Engineer: Which surface of the target does this minibinder cover? The target is tRNA1(Val) (adenine(37)-N6)-methyltransferase from Cytophaga hutchinsonii.

Target sequence: MSNSWFQFKQFTVQQDKTAMKVCTDSCVFGATVPVTTSTYTILDIGTGTGLLALMLAQRSNADIDAVELNKDAAQQATDNFFNSPWNERLHVHTCSIQDYFKFTTKQYDLIVCNPPFFSASLKTGNTSKDMALHQSHLLIDELIQVVSFMLKQSGDAYLLISIYEEVNFFQAANRVGLNVKRFQEMYDNETKLIRYVLHLRKDTEHMDHETQNFIIRSADKQYTAQFVEVLRAFYLNL

Starting binder: MEETEEERAERVAKLIVDEVEQLAKRKGRPVEEFEAIILLHISVLSVIFDVSEEEILERVKKRLER

Folding the sequences together gives this model.
């Protein structure tokens, strides 16, 4: 059971080379991350199939660097970028974000990331709970520090995270003096909270916002007016 | 073109000092109050850049004395 592609109004995401599939929560994230006329450079950490980068290319004129460690996923993103209308502004880097940071001097107006669920490894039974928890804290600290160093002074970062990891992300940001606030609570329906979006900045400007409640579907399982408004430019049948 | 360990240590020290000086400026506080953050940056960047913490620390201290 797999869809080898997902068709949007302006681009196609081929997804037959990876286990990752286009998900509604990722699309909401890509459609709702703030972009302004001052957003000239974007970093997409862990781009996967390139979905988020493609959505941001549609919404901006920015140059986008998309970093992906997995070779199959990175090749998929490369192919998807090549076949898109924005190929000239979309760049894939096949490496870890740590190596990317080590070998680049670029800083970004906008950094976006849908990181893997670090705490999910605690349920595998392959490692002790304490060891797996310790390792996930180290990975979050590394990600947050890389974000801090690679973010321009006036830049914004947005992270789409598990609701269970928010405390760890807040603690990591606080440890290095990076300002963090919950930007969005994402609901599958009115009663089912599924993800948070965190907003990070070096200063406190433009962080005096209320947290957005984003509801994908109503009780009758139809897309909400909110969803239709932000995804109409992307989904074929909206 | 491959950086020596000494060149990496100097680059990392500069990155840390620049980051923490900007933080101190944003907070309106002296750099000395952010020693714990400096040490955390040294710990993490030592691993990322494959440079000893001692080499980074020595260079950070020298830069902050100015």
């Amino acid at each position: 059971m797999s869809n080898s592609w997902f068709q949007f109004k302006q681009f196609t995401v081929q997804q037959d080379k990876t286990a990752m599939k286009v998900c509604t929560d990722s699309c909401v994230f890509g459609a709702t991350v703030p972009v302004t006329t001052s957003t000239y450079t974007i970093l997409d950490i862990g781009t996967g199939t390139g979905l988020l980068a493609l959505m941001l290319a549609q919404r901006s004129n920015a140059d986008i660097d998309a970093v992906e460690l997995n070779k199959d996923a990175a090749q998929q993103a490369t192919d998807n970028f090549f076949n898109s209308p924005w190929n000239e502004r979309l760049h894939v880097h096949t490496c870890s974000i740590q190596d990317y940071f080590k070998f680049t001097t670029k800083q970004y107006d906008l950094i976006v990331c849908n990181p893997p669920f670090f705490s999910a490894s605690l349920k595998t039974g392959n490692t002790s709970k304490d060891m797996a928890l310790h390792q996930s804290h180290l990975l979050i600290d590394e990600l947050i520090q890389v974000v801090s160093f690679m973010l321009k002074q006036s830049g914004d970062a947005y992270l789409l995270i598990s609701i269970y990891e928010e405390v760890n992300f807040f603690q990591a940001a606080n440890r290095v003096g990076l300002n963090v606030k919950r930007f969005q609570e994402m609901y599958d329906n009115e009663t089912k909270l599924i993800r948070y979006v965190l907003h990070l900045r070096k200063d406190t400007e433009h962080m005096d916002h209320e947290t957005q409640n984003f509801i994908i579907r109503s009780a009758d399982k139809q897309y909400t007016a909110q969803f239709v408004e932000v995804l109409r430019a992307f989904y074929l049948n909206l | 073109m491959e950086e020596t360990e000494e060149e990496r240590a100097e680059r990392v020290a500069k990155l840390i000092v620049d980051e923490v000086e900007q933080l101190a400026k944003r907070k309106g506080r002296p750099v000395e109050e952010f020693e714990a953050i400096i040490l955390l940056h040294i710990s993490v960047l030592s691993v990322i850049f494959d440079v000893s913490e001692e080499e980074i620390l020595e260079r950070v201290k020298k830069r902050l004395e100015r």

Analyst: It covers a mostly helical face, where the target's nonpolar Phe101, Phe149 and Val176 lie among polar and charged residues. The binder's helix 2 runs across that face, while helix 1 reaches the loop residues Gln153 and Lys202. The binder ends at residue 66, so higher numbers always belong to the target. All structures and outcomes here are computed predictions, not measurements.

Engineer: What comes of Q22D and L23Y in helix 1, with L45Y in helix 2?

Analyst: They are predicted to diminish binding greatly. Originally Gln22 hydrogen-bonds to the target's Gln153, Leu23 rests against Gly177, and Leu45 meets Phe101 and Phe149. The variant has no reliable placement. The larger tyrosines may crowd the interface, but no single change can be blamed.

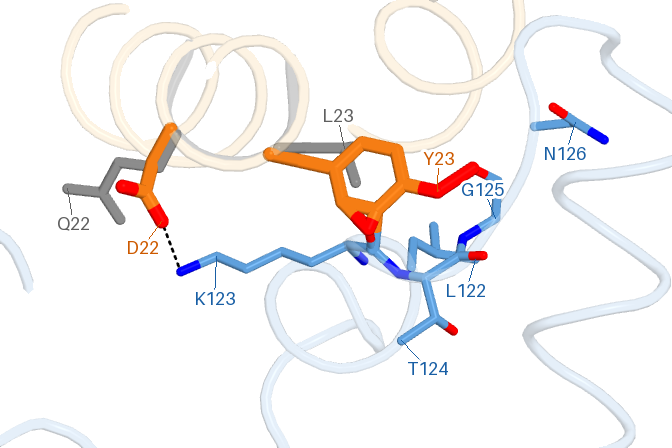
L23Y and Q22D near target Leu122 to Asn126, with the old binder overlaid on the new pose (old side chains gray, new orange, target blue). Here and below, any dashes link polar atoms that lie close in one sampled model; the description keeps to bonds found in a majority of the models.

Engineer: How about I37A and F49I, in helix 2?

Analyst: That design is expected to be a far weaker binder. Ile37 lies against Arg175 and Val176, and Phe49 against Phe101 and Lys102. Shrinking both plausibly removes nonpolar contact at either end of the helix, though the new arrangement is uncertain.

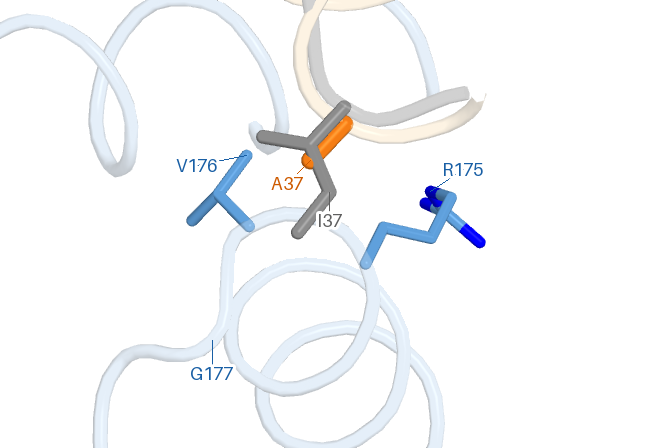
I37A beside target Arg175, Val176 and Gly177.

Engineer: And E19Q in helix 1 with H41Y in helix 2?

Analyst: The pair is predicted to boost binding, giving us a new current lead. Gln19 trades glutamate's salt bridge with Lys202 for a hydrogen bond, keeps its contacts with Ser148 and Phe149, and adds a bond to the Ser148 backbone. An amide can donate hydrogen bonds, which a carboxylate cannot. Tyr41 loses histidine's bond to Gln145 but lays a larger ring against Gln145, Phe149 and Val176. Either change could drive the gain.

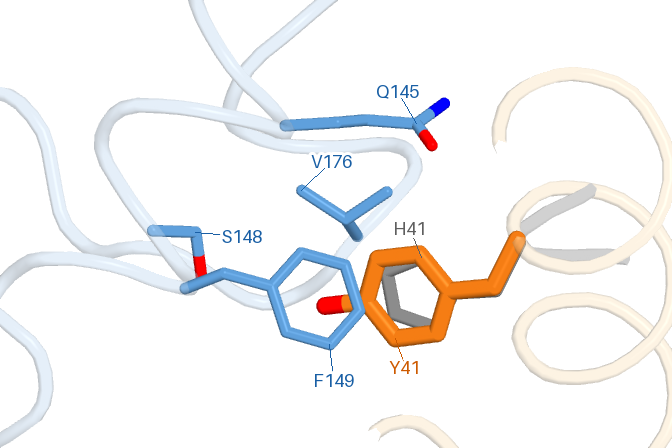
H41Y among target Gln145, Ser148, Phe149 and Val176.

Engineer: What do L40Y and E58R do to that design?

Analyst: Predicted binding is about unchanged, so neither is kept. In helix 2, Leu40 touches Arg175, whereas Tyr40 hydrogen-bonds to Asp141 and Arg175 and reaches Val176. However, Leu45 and Ile48 lose contact with Phe101, perhaps cancelling the benefit. Position 58, in helix 3, has no lasting target contact either way.

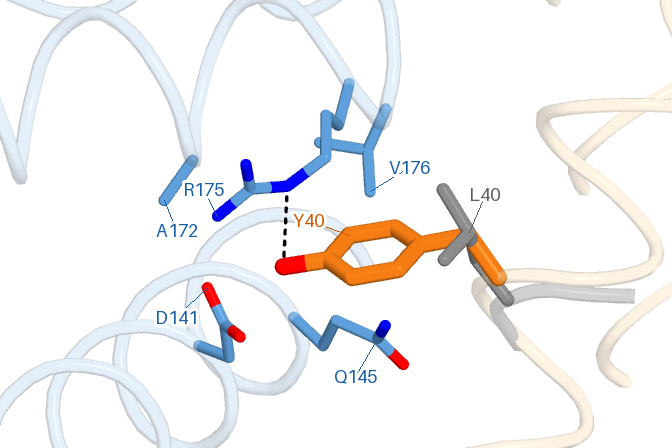
L40Y near target Asp141, Arg175 and Val176.

Engineer: Suppose L40Y comes with I37T and I42V instead?

Analyst: This version is predicted to bind more tightly and becomes the current lead. Thr37 replaces isoleucine's contact with Val176 by a hydrogen bond to the Arg175 backbone. Tyr40 bonds to Asp141 and lies against Gln145, Arg175 and Val176, while position 42 stays out of the interface. The same Phe101 contacts are lost as in the previous round, so Thr37 may make the difference, though it is not isolated.

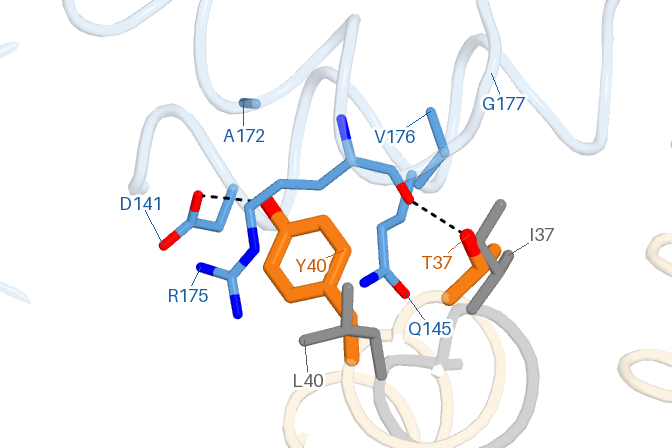
L40Y and I37T with target Asp141, Arg175 and Val176.

Engineer: What about V47I with E58R?

Analyst: It is roughly level by the score, and the current lead stays. In helix 2, Val47 only grazes Glu142, while the longer isoleucine reaches Leu138. Arg58 again makes no steady contact, and the binder's Arg26 now sits near the like-charged Lys202, a possible offsetting cost.

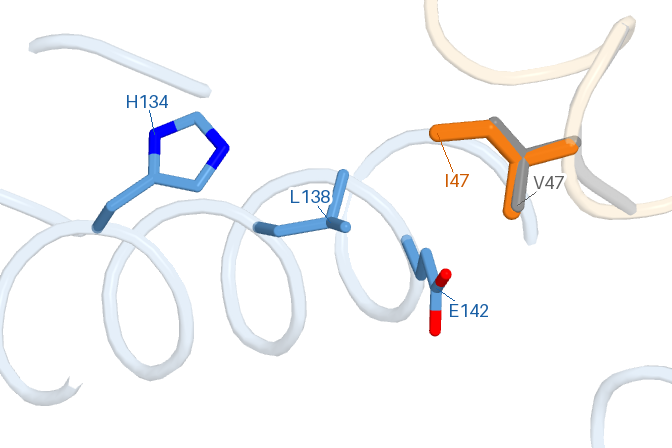
V47I near target His134, Leu138 and Glu142.

Engineer: How do Q19Y, T37W and F49Q fare?

Analyst: They are predicted to destabilize the complex severely, leaving no trustworthy pose. Bulky rings replace the side chains bonded to Ser148 and Arg175, and a polar amide replaces the ring against Phe101. Any of these could be responsible.

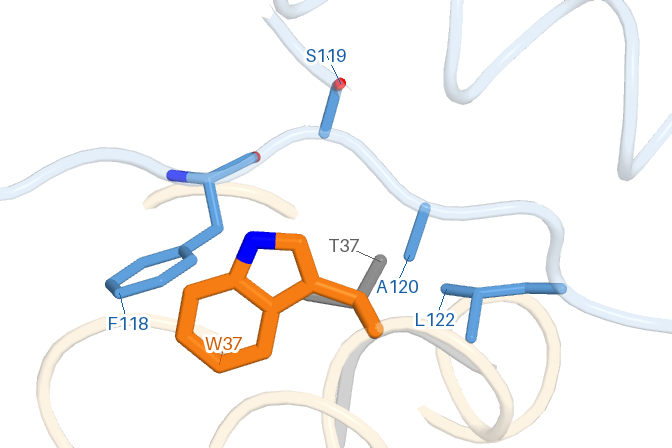
T37W near target Phe118, Ser119 and Leu122, with the old binder overlaid on the new pose.

Engineer: And S43E, S46G and V47I, all in helix 2?

Analyst: The result is slightly superior by the score, and all three enter the current lead. Ile47 again reaches Leu138, and the binder's Leu15 gains contact with Phe149. Positions 43 and 46 make no lasting contact with the target before or after. Extra nonpolar contact may help, but V47I brings no gain alongside E58R, so the cause is unsettled.

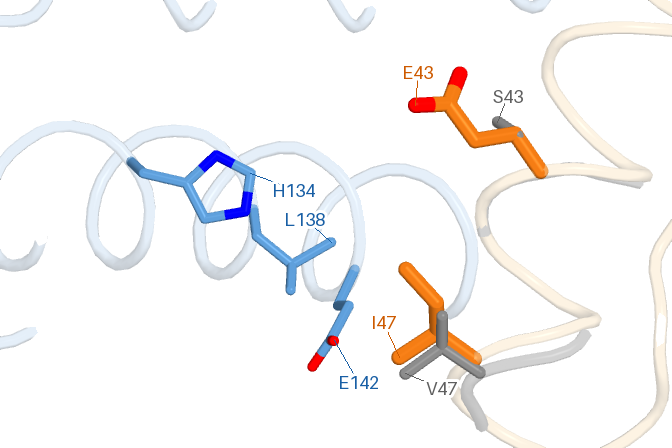
V47I and S43E with target His134, Leu138 and Glu142.

Engineer: In helix 1, what follows from R26W and K27S?

Analyst: The design is predicted to bind far more weakly, and its position is unresolved. Arg26 hydrogen-bonds to Gln153 and the Lys202 backbone, which a rigid indole probably cannot reproduce. Lys27 only brushes Gly177 and Asn179, making the arginine the likelier loss.

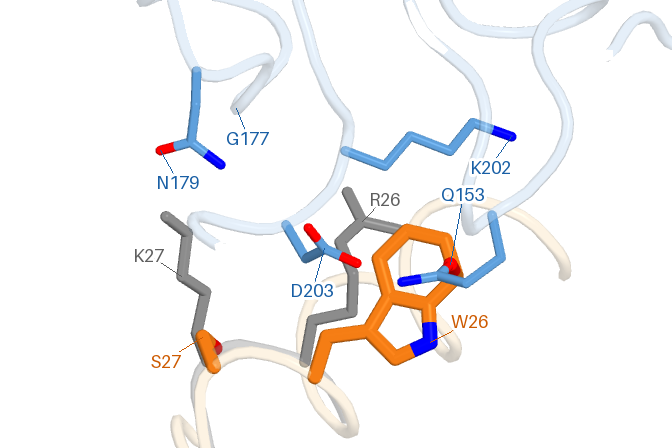
R26W and K27S near target Gln153, Asn179 and Lys202.

Engineer: What happens with Y40Q and I48K?

Analyst: They are predicted to diminish binding sharply. No dependable pose emerges, but the changes remove the ring spanning Asp141 to Val176 and put a charge where Ile48 meets Gln98, Lys102 and Glu142. Lysine might be repelled by Lys102, despite the nearby glutamate.

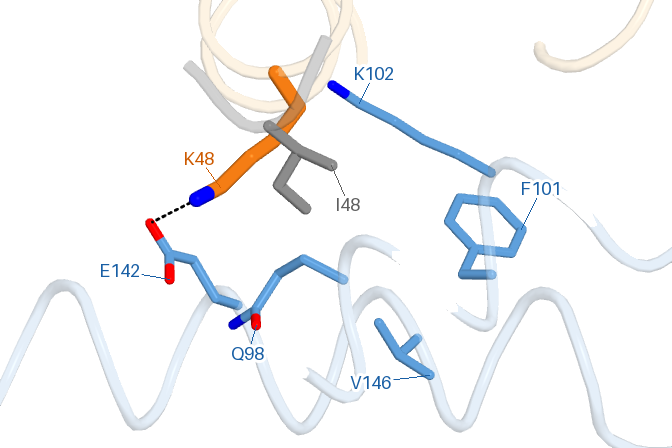
I48K among target Gln98, Lys102 and Glu142.

Engineer: And R26Y with I48L?

Analyst: That pair is far inferior by the score. Tyr26 gives up arginine's bonds to Gln153 and Lys202, moving to Asp203 and the Thr204 backbone, and Gln22 also loses its bond to Gln153. Leu48 keeps most of isoleucine's contacts, apart from packing against Lys102. The disturbed loop contacts look the more probable cause.

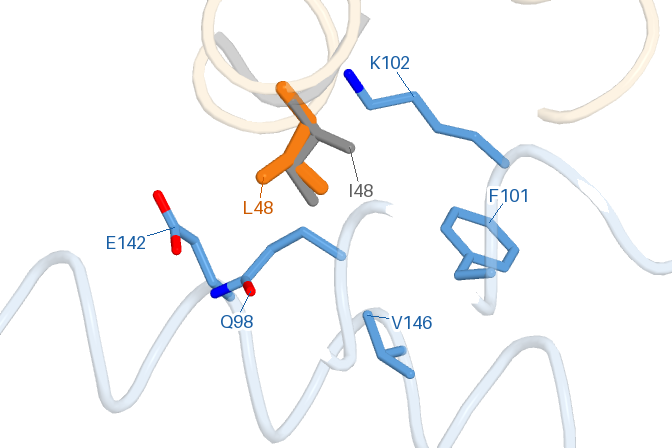
I48L among target Gln98, Lys102 and Glu142.

Engineer: Where do K27Y and Y40Q leave us?

Analyst: With what is expected to be a much weaker binder. Tyr27 gains a hydrogen bond to Asn179, but Gln40 loses tyrosine's contacts with Asp141 and Val176. The bonds from Arg26 to Gln153 and Tyr41 to Ser148 also disappear, suggesting that Tyr40 may help seat the wider interface.

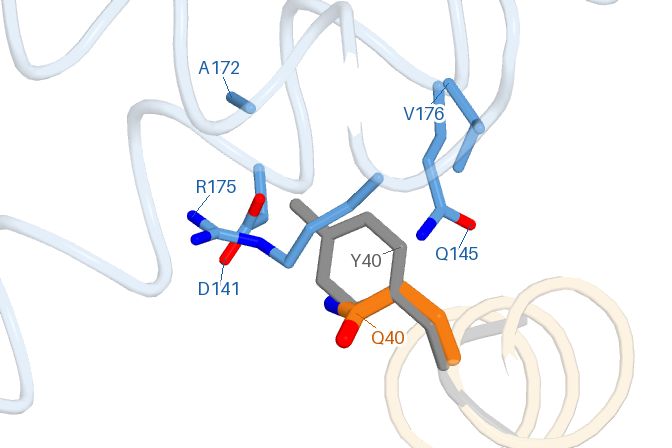
Y40Q near target Asp141, Arg175 and Val176.

Engineer: How do T37D, Y41T and L45W turn out?

Analyst: The variant is predicted to bind much more weakly, with no settled placement. It replaces the threonine bonded to Arg175, removes the ring against Gln145, Phe149 and Val176, and enlarges Leu45 beside Phe149. A gap next to a bulge could spoil the fit.

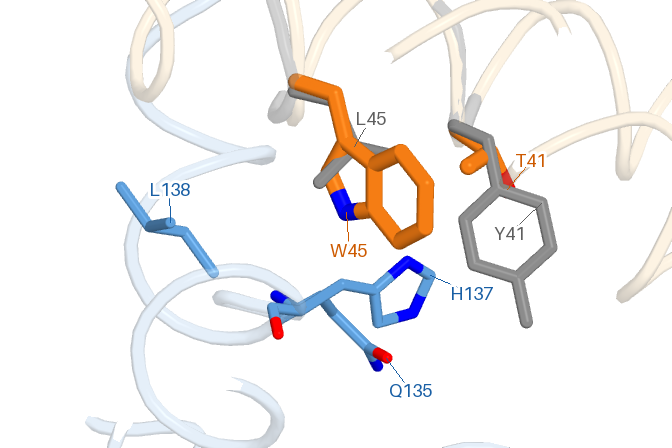
Y41T and L45W near target Gln135, His137 and Leu138, with the old binder overlaid on the new pose.

Engineer: What about Q19E, T37K and Y40A together?

Analyst: They are predicted to destabilize the complex greatly. Glu19 regains the Lys202 salt bridge but loses the Ser148 backbone bond. Lys37 lies along Arg175, Val176 and Gly177 without threonine's hydrogen bond, and Ala40 retains only its backbone bond to Gln145. The restored charge pair apparently cannot cover those losses.

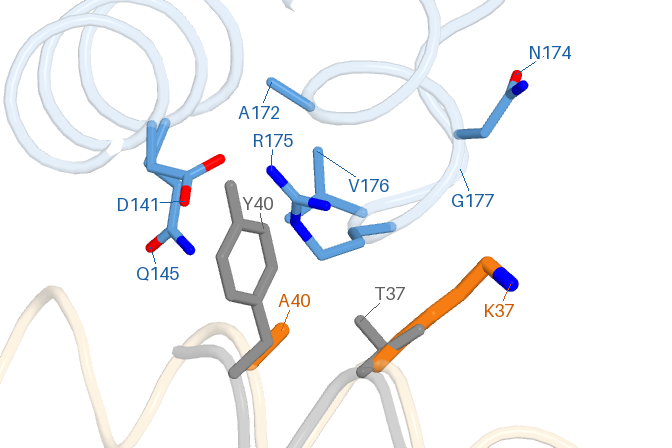
Y40A and T37K with target Asp141, Arg175 and Val176.

Engineer: What do L23I and F49V give?

Analyst: They are predicted to diminish binding greatly. Ile23 leaves Gly177 and only skims Val176. Val49 keeps Lys102 but falls short of Phe101, and Ile48 loses its hold on Lys102. Leu45 picks up Phe101, apparently without compensating. Shape seems to matter even among nonpolar side chains.

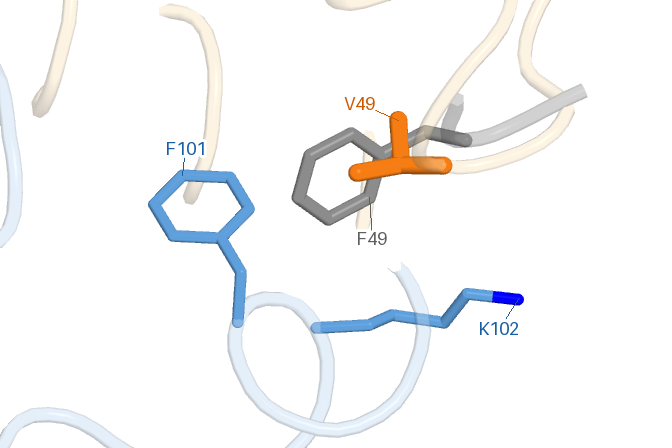
F49V beside target Phe101 and Lys102.

Engineer: And Y40Q, L45S and F49W?

Analyst: This design is expected to be a weaker binder. Gln40 bonds to Asp141 but loses Val176, and Ser45 exchanges contact with Phe149 for a bond to Gln145. Trp49 still meets Phe101 and Lys102. Polar contacts seem a poor substitute for the lost packing.

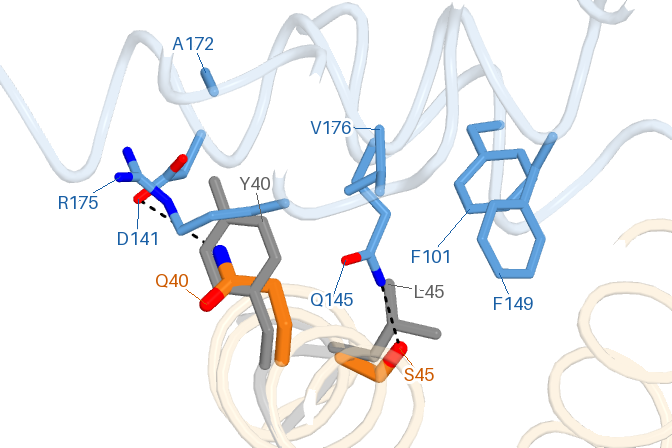
Y40Q and L45S with target Asp141, Gln145 and Phe149.

Engineer: How does Q19Y do with V44T?

Analyst: The pair is predicted to destabilize the complex. Tyr19 stays against Phe149 and bonds to the Val176 backbone, but forfeits the bonds to Ser148, while Gln22 loses its bond to Gln153. In mid-helix 2, Thr44 keeps valine's contacts with Asp141, Glu142 and Gln145 and adds a bond to Gln145. The lost bonds, or the cost of burying a hydroxyl, may outweigh the gains.

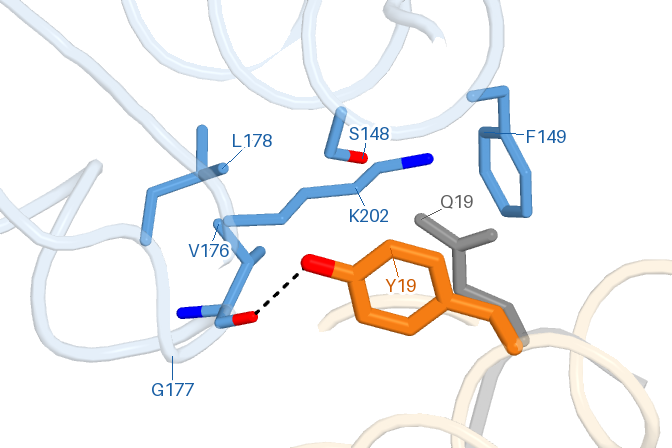
Q19Y near target Ser148, Phe149 and Val176.

Engineer: What of Q19E, Y40A and Y41W?

Analyst: It is inferior by the score. Glu19 pairs with Lys202 but no longer bonds to Ser148, and Ala40 loses all of tyrosine's side-chain contacts. Trp41 preserves the ring packing but also drops Ser148. Those losses plausibly add up.

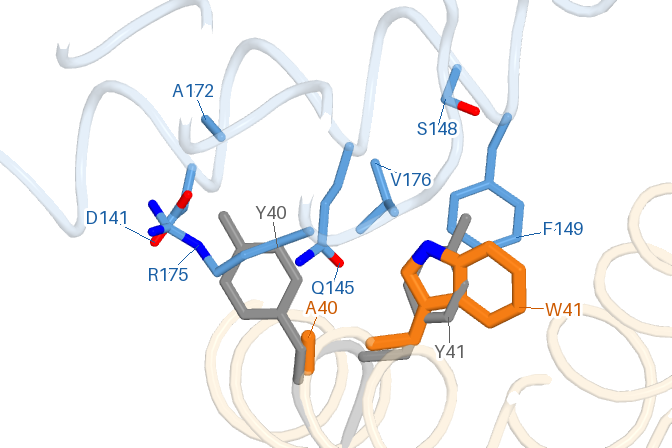
Y40A and Y41W with target Asp141, Ser148 and Phe149.

Engineer: And Y40L, Y41W and F49V?

Analyst: That variant is predicted to bind far more weakly. Leu40 keeps Arg175 but loses Asp141 and Val176, and Trp41 again lacks the Ser148 bond. Val49 touches both Phe101 and Lys102 this time, yet Ile48 again lets go of Lys102, hinting that the ring at 49 supports its neighbor.

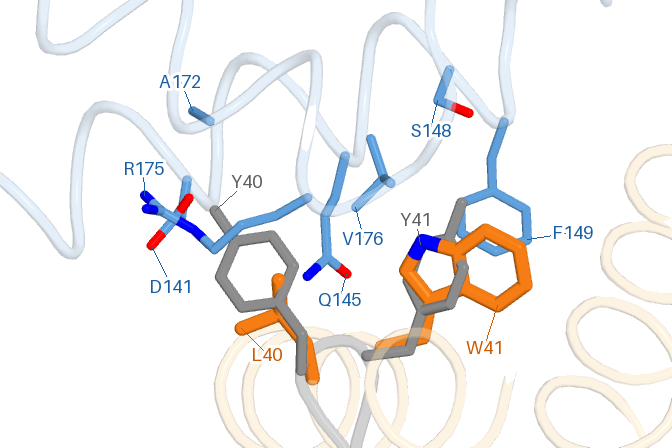
Y40L and Y41W with target Asp141, Ser148 and Val176.

Engineer: Which design is best overall?

Analyst: The one carrying E19Q, I37T, L40Y, H41Y, I42V, S43E, S46G and V47I. It is expected to be a far stronger binder than the start, and its interface is predicted with confidence.

Final binder: MEETEEERAERVAKLIVDQVEQLAKRKGRPVEEFEATILYYVEVLGIIFDVSEEEILERVKKRLER

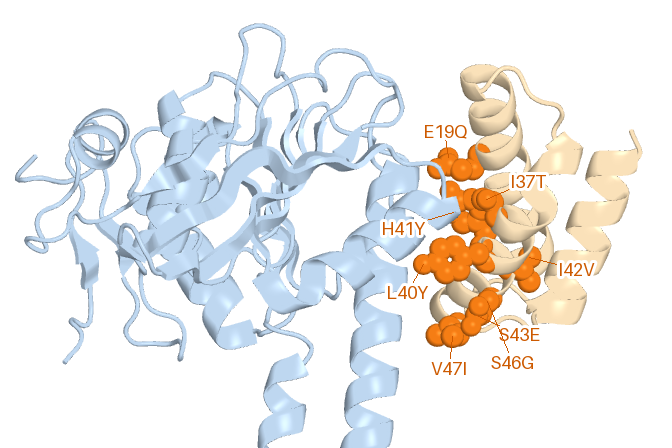
The final complex, with the target pale blue, the binder pale orange and the changed side chains as orange spheres.

Engineer: What does this target want from a binder?

Analyst: Since the changes come in groups, each preference is an inference. On helix 2, the predictions favor tyrosines at 40 and 41, combining ring packing around the target's Val176 with hydrogen bonds to Asp141 and Ser148. They also favor a small hydrogen-bonding threonine at 37, aliphatic side chains at 44, 45, 47 and 48, and phenylalanine at 49 against Phe101 and Lys102. On helix 1, they favor Gln19 for Ser148, Leu23 for Gly177, and Gln22 and Arg26 for Gln153. They disfavor designs that shrink 40, 41 or 49, put bulky rings at 19, 26 or 45, or place lysine at 48.